The target is a ribonuclease inhibitor from Atopostipes, or possibly one domain of it. Its site is a set of strands bordered by loops and part of a helix, and the binder is a nanobody.

Target sequence: MKIMVIDGDFMVTKDLMYAHLNRVFSFPKYFGSNLDALWDVLNESSEPTVVEFTHVNAVIEHLGKYGEKLVSIFHQLDEENEFYTVNFYPGEIKANK

Starting binder: QVQLQESGGGLVQAGGSLRLSCAASGSIFDINAMGWYRQAPGKQRELVAAIMSKGATSYANSVKGRFTISRDNAANTVYLQMNSLKPEDTAVYYCNVVARRRYELAPEYWGQGTQVTVSS

Predicted starting complex, target first:
Amino acid sequence: MKIMVIDGDFMVTKDLMYAHLNRVFSFPKYFGSNLDALWDVLNESSEPTVVEFTHVNAVIEHLGKYGEKLVSIFHQLDEENEFYTVNFYPGEIKANK
Amino acid sequence: QVQLQESGGGLVQAGGSLRLSCAASGSIFDINAMGWYRQAPGKQRELVAAIMSKGATSYANSVKGRFTISRDNAANTVYLQMNSLKPEDTAVYYCNVVARRRYELAPEYWGQGTQVTVSS
């Protein structure tokens, strides 16, 4: 199973958000760096994936409504794609033991 | 905090069947995913089968149609039914659990492994 940690603290601009997501998910070269393209590439695989979305409040602070749309995409992914489970952490979290 | 107890491994003839079980105990909470990995001598550990909390299953191509993963949510137990076993299935089989926590990243737990040996 893949375990993917994405961090809203790194999502300071749209470009930095996509760079961070691409680094974590290793998107294909044809990735267009927009939300529709993001939805499509996330749904291309049926490999079992757990996503840990940390500092969710930070992405909203950085990107406003665009950040809200990103969060909604991951909520939709969790609800509609049975090969994904997404956990959302608004702010500070404890380290695993 | 979470302990995995594996059972059901052993020696079996080619074409035979085994059923592996893995029960999770300790600080019981939600589960994101459960699965089985295997490692043969000199090879990398590989994912054999996984089951997501929502019920989706995934299998390695080499075991599709022969192996079936299932879980008992009430008992936090995952099973691997292995049919039509081949010598190539010989490996140590490891249970894996990706737990769900409220205030920390999802911890990953591993069993100690159980030997499956398939003779020709």
């Amino acid at each position: 199973m893949k375990i993917m940690v994405i961090d809203g603290d790194f999502m300071v601009t749209k470009d930095l958000m996509y760079a961070h997501l691409n680094r974590v998910f290793s998107f294909p070269k044809y990735f267009g760096s927009n939300l529709d393209a993001l939805w499509d590439v996330l749904n291309e695989s049926s490999e079992p994936t757990v996503v840990e979305f940390t500092h969710v409040n930070a992405v909203i602070e950085h990107l406003g409504k665009y950040g809200e749309k990103l969060v909604s995409i991951f909520h939709q992914l969790d609800e509609e794609n049975e090969f994904y489970t997404v956990n959302f952490y608004p702010g500070e979290i404890k380290a695993n033991k | 905090q979470v302990q995995l107890q594996e059972s059901g491994g052993g020696l079996v003839q080619a074409g035979g069947s085994l059923r592996l079980s893995c029960a999770a105990s300790g600080s019981i909470f939600d589960i994101n995913a459960m699965g089985w990995y295997r490692q043969a001598p000199g090879k990398q550990r590989e994912l054999v089968a996984a089951i997501m909390s929502k019920g989706a299953t995934s299998y390695a191509n080499s075991v599709k149609g022969r192996f079936t993963i299932s879980r008992d949510n009430a008992a936090n137990t995952v099973y691997l039914q292995m049919n039509s076993l081949k010598p190539e299935d010989t490996a140590v089989y490891y249970c894996n659990v990706v737990a769900r926590r409220r205030y920390e990243l999802a911890p990953e737990y591993w069993g100690q492994g159980t030997q499956v040996t398939v003779s020709s």

Numbering is sequential along each chain, not by an antibody scheme. Every structure and change in binding here is predicted rather than measured. Each step makes replacements in the working design, the best binder so far.

Is G35P+T57S+Y103L predicted to make the binder less effective?

Result: Yes, less effective. Binder Tyr103 shares a backbone hydrogen bond with target Lys94, while binder Gly35 and Thr57 only graze the site. Proline may strain the backbone, but the variant cannot be placed reliably, and no single replacement can be blamed.

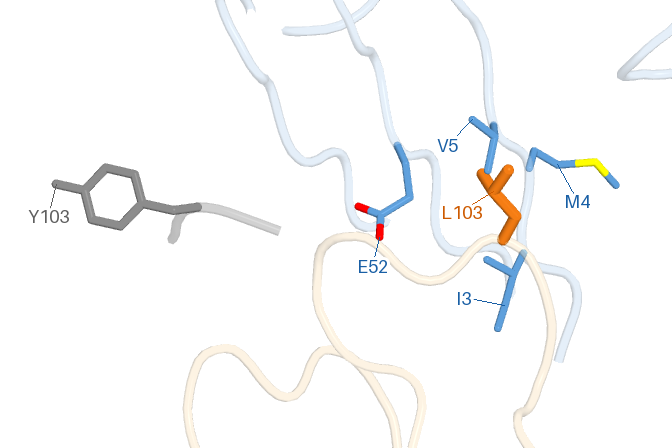
Y103L, overlaid on the earlier pose, with the old side chain gray, the new one orange and target Ile3, Met4, Val5 and Glu52 blue. Dashes in these pictures mark polar contacts in a single prediction; the text follows the consensus of the predictions, so the two can differ.

Is S58E expected to bind more strongly or more weakly than the working design?

Result: More weakly. Ser58 in CDR2 rests against target Pro48. The variant's position is uncertain, but glutamate may be too long here, or repelled by target Glu47.

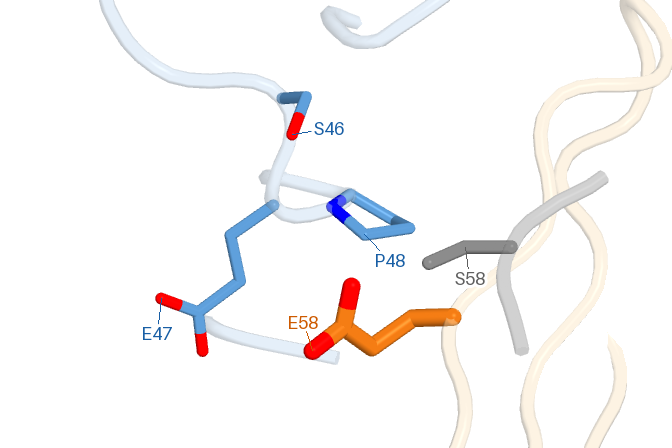
S58E with target Ser46, Glu47 and Pro48.

In your opinion, does N32K push predicted affinity up or down?

Result: Down. Asn32 in CDR1 lies against target Val50 and Thr85. Lysine yields no dependable complex, perhaps because a long, charged chain fits these short side chains poorly.

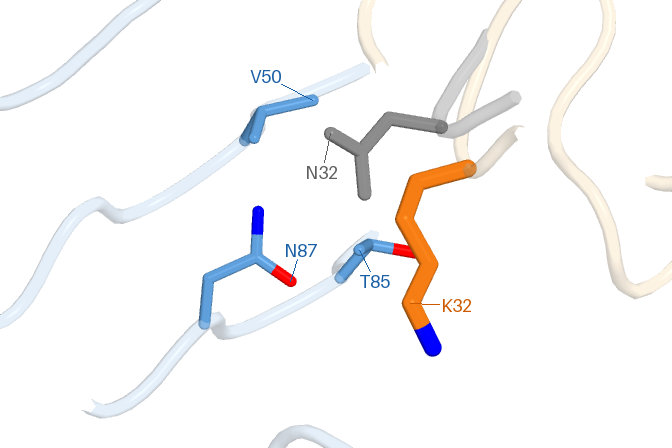
N32K with target Val50, Thr85 and Asn87.

Does R101L help or harm modelled binding?

Result: It harms. Arg101 in CDR3 only brushes target Tyr89, and leucine's contacts are unresolved, so the contacts do not explain the loss.

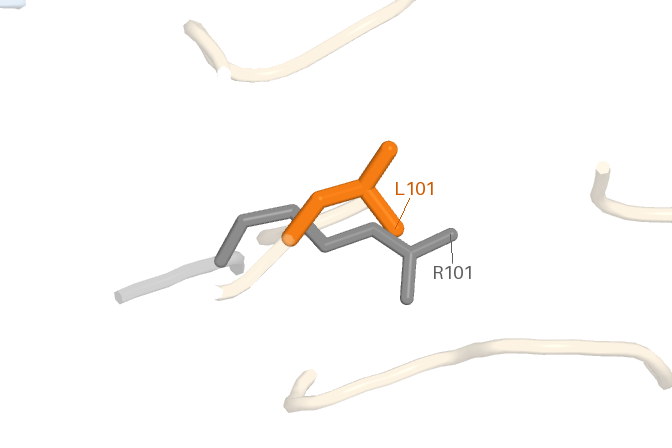
R101L, with no target residue close enough to draw.

True or false: T57Y+R102I+E104Y boosts predicted affinity?

Result: False; it stays about level, and the starting design is kept. Binder Glu104 lies against target Lys94, its backbone bonded to target Tyr89. Tyrosine drops that bond and spreads across target Lys94, Ala95 and Asn96. In the binder, Tyr57 remains peripheral, Ile102 has no lasting contact, and Arg100 settles against target Asn87. Gains and losses may cancel.

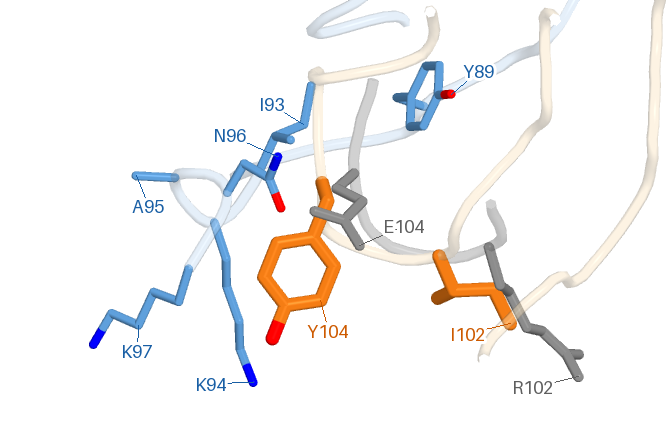
E104Y and R102I with target Tyr89, Lys94, Ala95 and Asn96.

Does T57V make the binder less effective in the prediction?

Result: No; about equally effective, and it is not adopted. Both side chains skim target Phe83, suggesting that threonine's hydroxyl is dispensable. Binder Glu104 loses its packing against target Lys94 without evident cost.

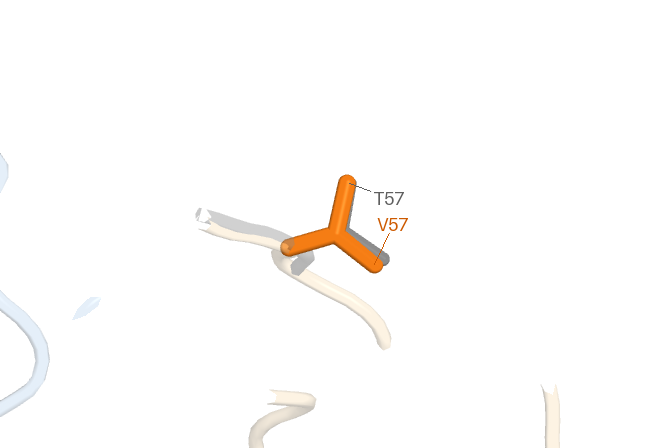
T57V, with no target residue near enough to show.

Which better describes N32D+A33L+S58K: a stronger predicted binder or a weaker one?

Result: A weaker one, with no trustworthy placement. The original residues cover target Val50 and Thr85, Met1, and Pro48, respectively. Added charge or bulk could disturb any of these largely nonpolar contacts.

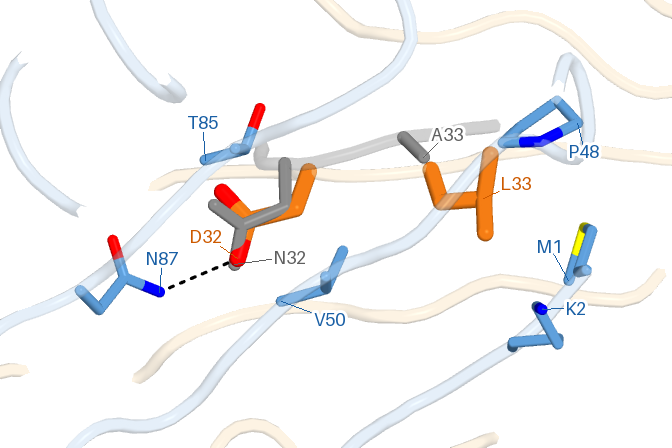
N32D and A33L with target Met1, Pro48, Val50 and Thr85.

Would you expect N96R to move computed affinity up or down?

Result: Down. Binder Asn96, at the base of CDR3, sits against target Met1. Arginine may crowd that methionine, though the modelled complex is too uncertain to show it.

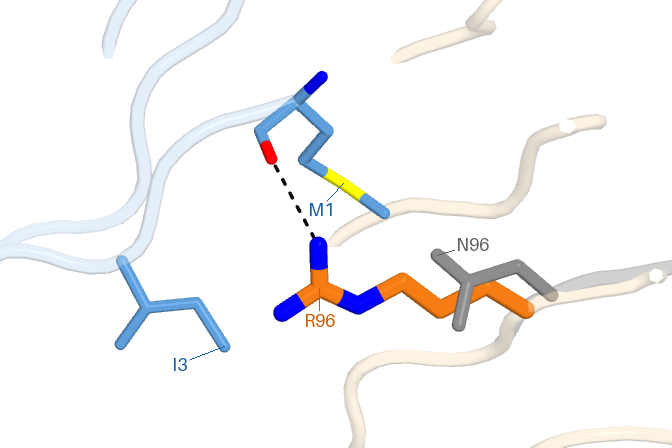
N96R with target Met1 and Ile3.

Put plainly, does K54T help or harm predicted binding?

Result: It harms. Lys54 in CDR2 forms a salt bridge with target Asp78 and hydrogen bonds to the target backbone at Asp78 and Tyr84. The variant finds no clear position; threonine is neutral and probably too short to reach these partners.

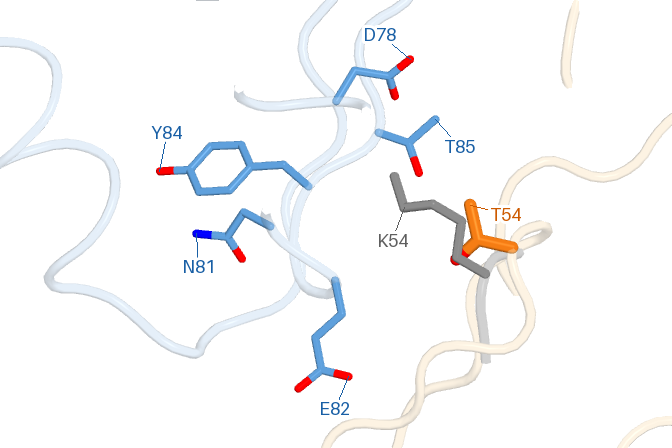
K54T with target Asp78, Glu82 and Tyr84.

True or false: G35L+N96Y+L105I raises modelled affinity?

Result: False; it goes down. Binder Gly35 and Asn96 adjoin target Met1, where larger residues may not fit. Binder Leu105 lies on target Glu52 and Ile93, contacts that isoleucine's branching could upset. With the new contacts unknown, either explanation remains possible.

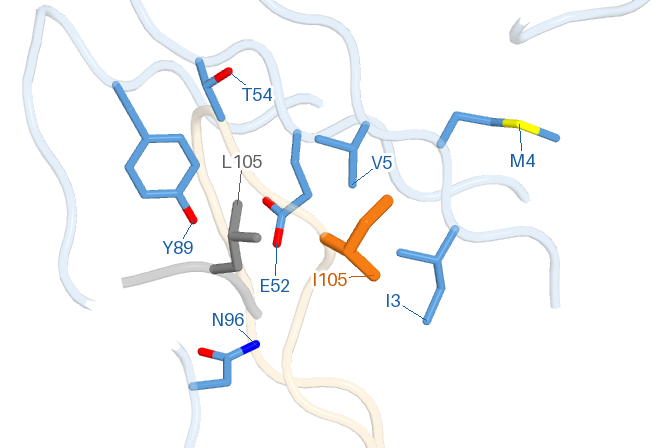
L105I, overlaid on the earlier pose, with target Glu52, Tyr89 and Asn96.

Is A33E+M34I+P107Y expected to render the binder less effective?

Result: Yes, less effective. Binder Ala33 presses on target Met1, whereas binder Met34 and Pro107 make only glancing contacts. A charge beside the target's methionine is a plausible cost, but the replacements come together and give no reliable geometry.

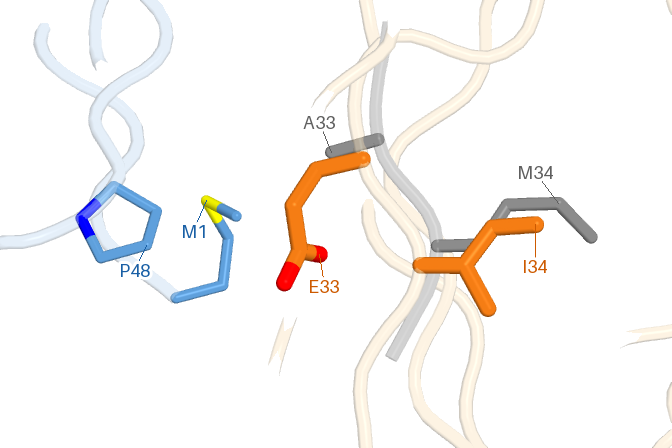
A33E and M34I with target Met1 and Pro48.

Is F29D+M52A+N96S predicted to be a stronger binder than the working design, or a weaker one?

Result: A stronger binder, and it becomes the working design. Binder position 29 has no stable contact before or after. Ala52 in CDR2 keeps methionine's contacts with target Pro48 and Phe83, while binder Ser96 eases away from target Met1.

Elsewhere, binder Ser53 gains a hydrogen bond to target Thr85, binder Arg100 trades its bond to target Asn87 for packing, and CDR3 gives up a bond and packing at target Lys94. Smaller side chains may let CDR2 seat better, although no replacement is tested alone.

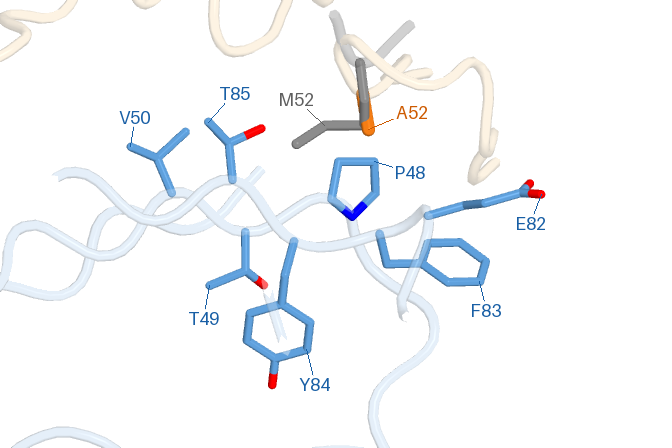
M52A with target Pro48, Phe83 and Thr85.

Which way does A56G push predicted affinity, up or down?

Result: Up, and it is carried forward. Ala56 in CDR2 leans on target Glu82 and Phe83; glycine instead makes a backbone-to-backbone hydrogen bond with that glutamate. Losing the methyl group probably gives the loop the room or flexibility to form it.

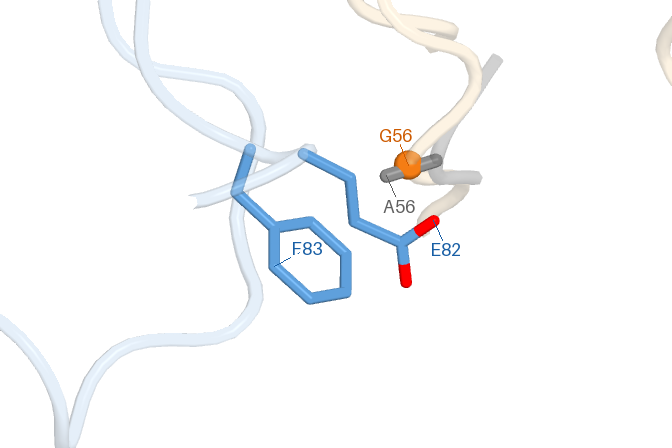
A56G with target Glu82 and Phe83.

Does K54M+R100S+L105T help or harm computed binding?

Result: It harms greatly, leaving no credible placement. Methionine cannot make binder Lys54's salt bridge. In the current working design, Arg100 bonds to target Asn87 and rests on target Tyr89, while binder Leu105 covers target Glu52 and Tyr89. Shortening both probably compounds the loss.

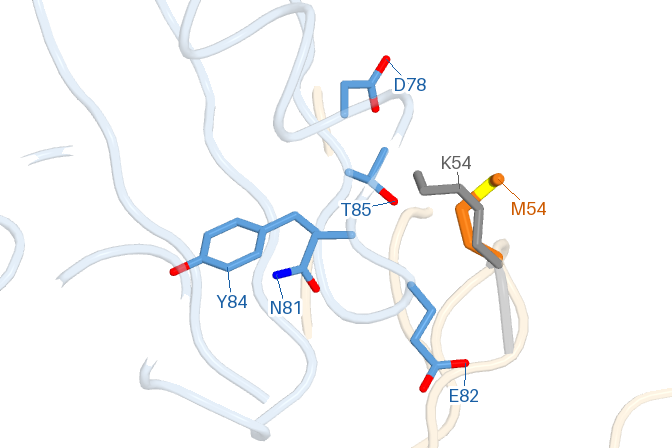
K54M, overlaid on the earlier pose, with target Asp78, Glu82 and Tyr84.

True or false: T57A+V98I+Y103G boosts expected affinity?

Result: False; it falls sharply. Val98 in CDR3 sits on target Met1, Ile3 and Val50, while binder Thr57 and Tyr103 hardly reach the target. The variant's arrangement is unresolved, and the old contacts do not explain so large a drop.

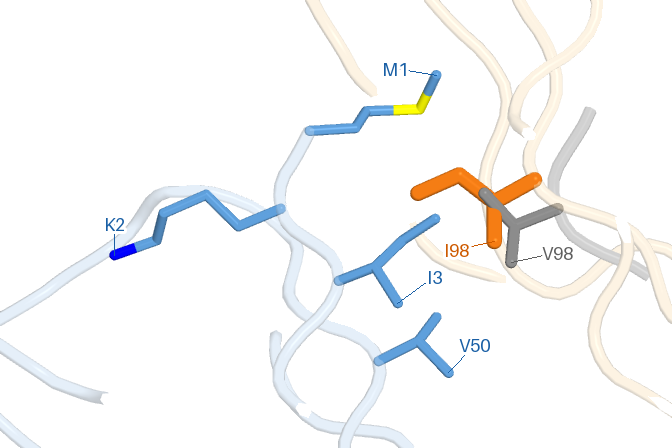
V98I with target Met1, Ile3 and Val50.

Does G35L+Y103L+L105M make the modelled binder less effective?

Result: Yes, far less effective. Leucine in place of binder Gly35 may crowd target Met1, and methionine may fit target Glu52 and Tyr89 less well than binder Leu105 does. No dependable complex emerges to distinguish these ideas from an effect of Y103L.

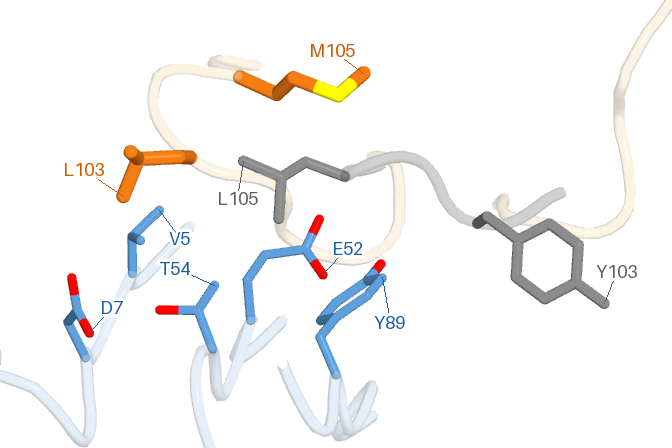
L105M and Y103L, overlaid on the earlier pose, with target Val5, Glu52 and Tyr89.

Which better describes V98I+Y103G+P107R: a stronger predicted binder or a weaker one?

Result: A far stronger binder, and all three replacements are kept. Binder Ile98 brings a larger hydrophobic group to the same target Met1, Ile3 and Val50. Binder Gly103 grazes target Ile93 and Lys94, and binder Arg107 brushes target Ile3, where proline made no lasting contact. Binder Ala106 gains packing against target Glu52, while binder Asn32 loses a backbone bond to target Thr85 and binder Glu108 stops resting on target Ile3.

V98I+Y103G also appears in the step with T57A, where predicted binding falls sharply, so that pair does not guarantee a gain. Replacing proline may let CDR3 settle differently, T57A may be costly, or both.

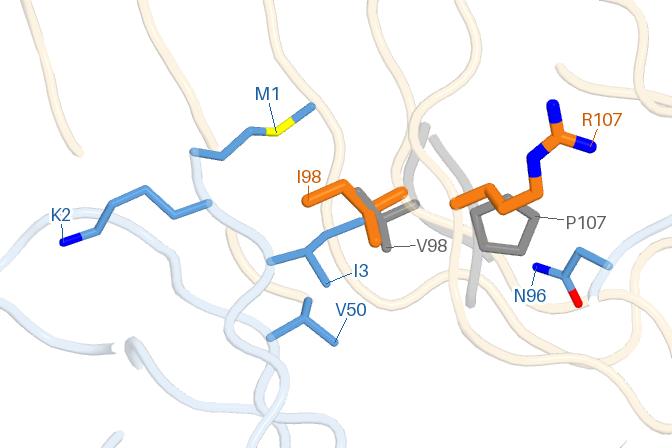
V98I and P107R with target Met1, Ile3, Val50 and Asn96.

The best design overall carries F29D+M52A+A56G+N96S+V98I+Y103G+P107R. It is predicted to bind far better than the start, with a confidently modelled interface.

Final binder: QVQLQESGGGLVQAGGSLRLSCAASGSIDDINAMGWYRQAPGKQRELVAAIASKGGTSYANSVKGRFTISRDNAANTVYLQMNSLKPEDTAVYYCSVIARRRGELAREYWGQGTQVTVSS

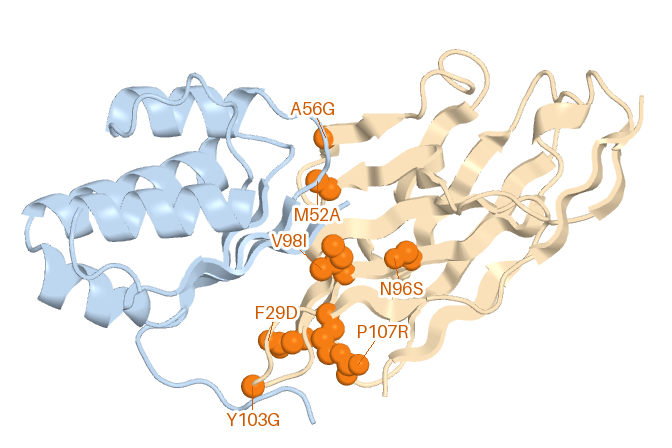
The whole final complex, with the target pale blue, the binder pale orange and side chains that differ from the start as orange spheres.

The predictions favor a binder that covers the target's nonpolar Met1, Ile3, Pro48, Val50 and Phe83 without crowding them. That means a branched hydrophobic residue at binder position 98 and small residues at 33, 35, 50, 52 and 96. Binder Leu105 extends the packing across target Glu52, Tyr89 and Ile93.

Around this patch, they favor well-placed polar groups. Binder Lys54 supplies a long, positive side chain for target Asp78, and binder Gly56 bonds to the backbone of target Glu82. Binder Asn32, Tyr37, Ser53 and Arg100 form hydrogen bonds with target Asn87, Met1, Thr85 and Tyr89, respectively.

Single replacements argue against threonine at binder position 54, leucine at 101, and long, charged residues at 32, 58 or 96. Combined replacements suggest, less firmly, avoiding bulk at 33 and 35, a smaller residue at 57, and the loss of Leu105.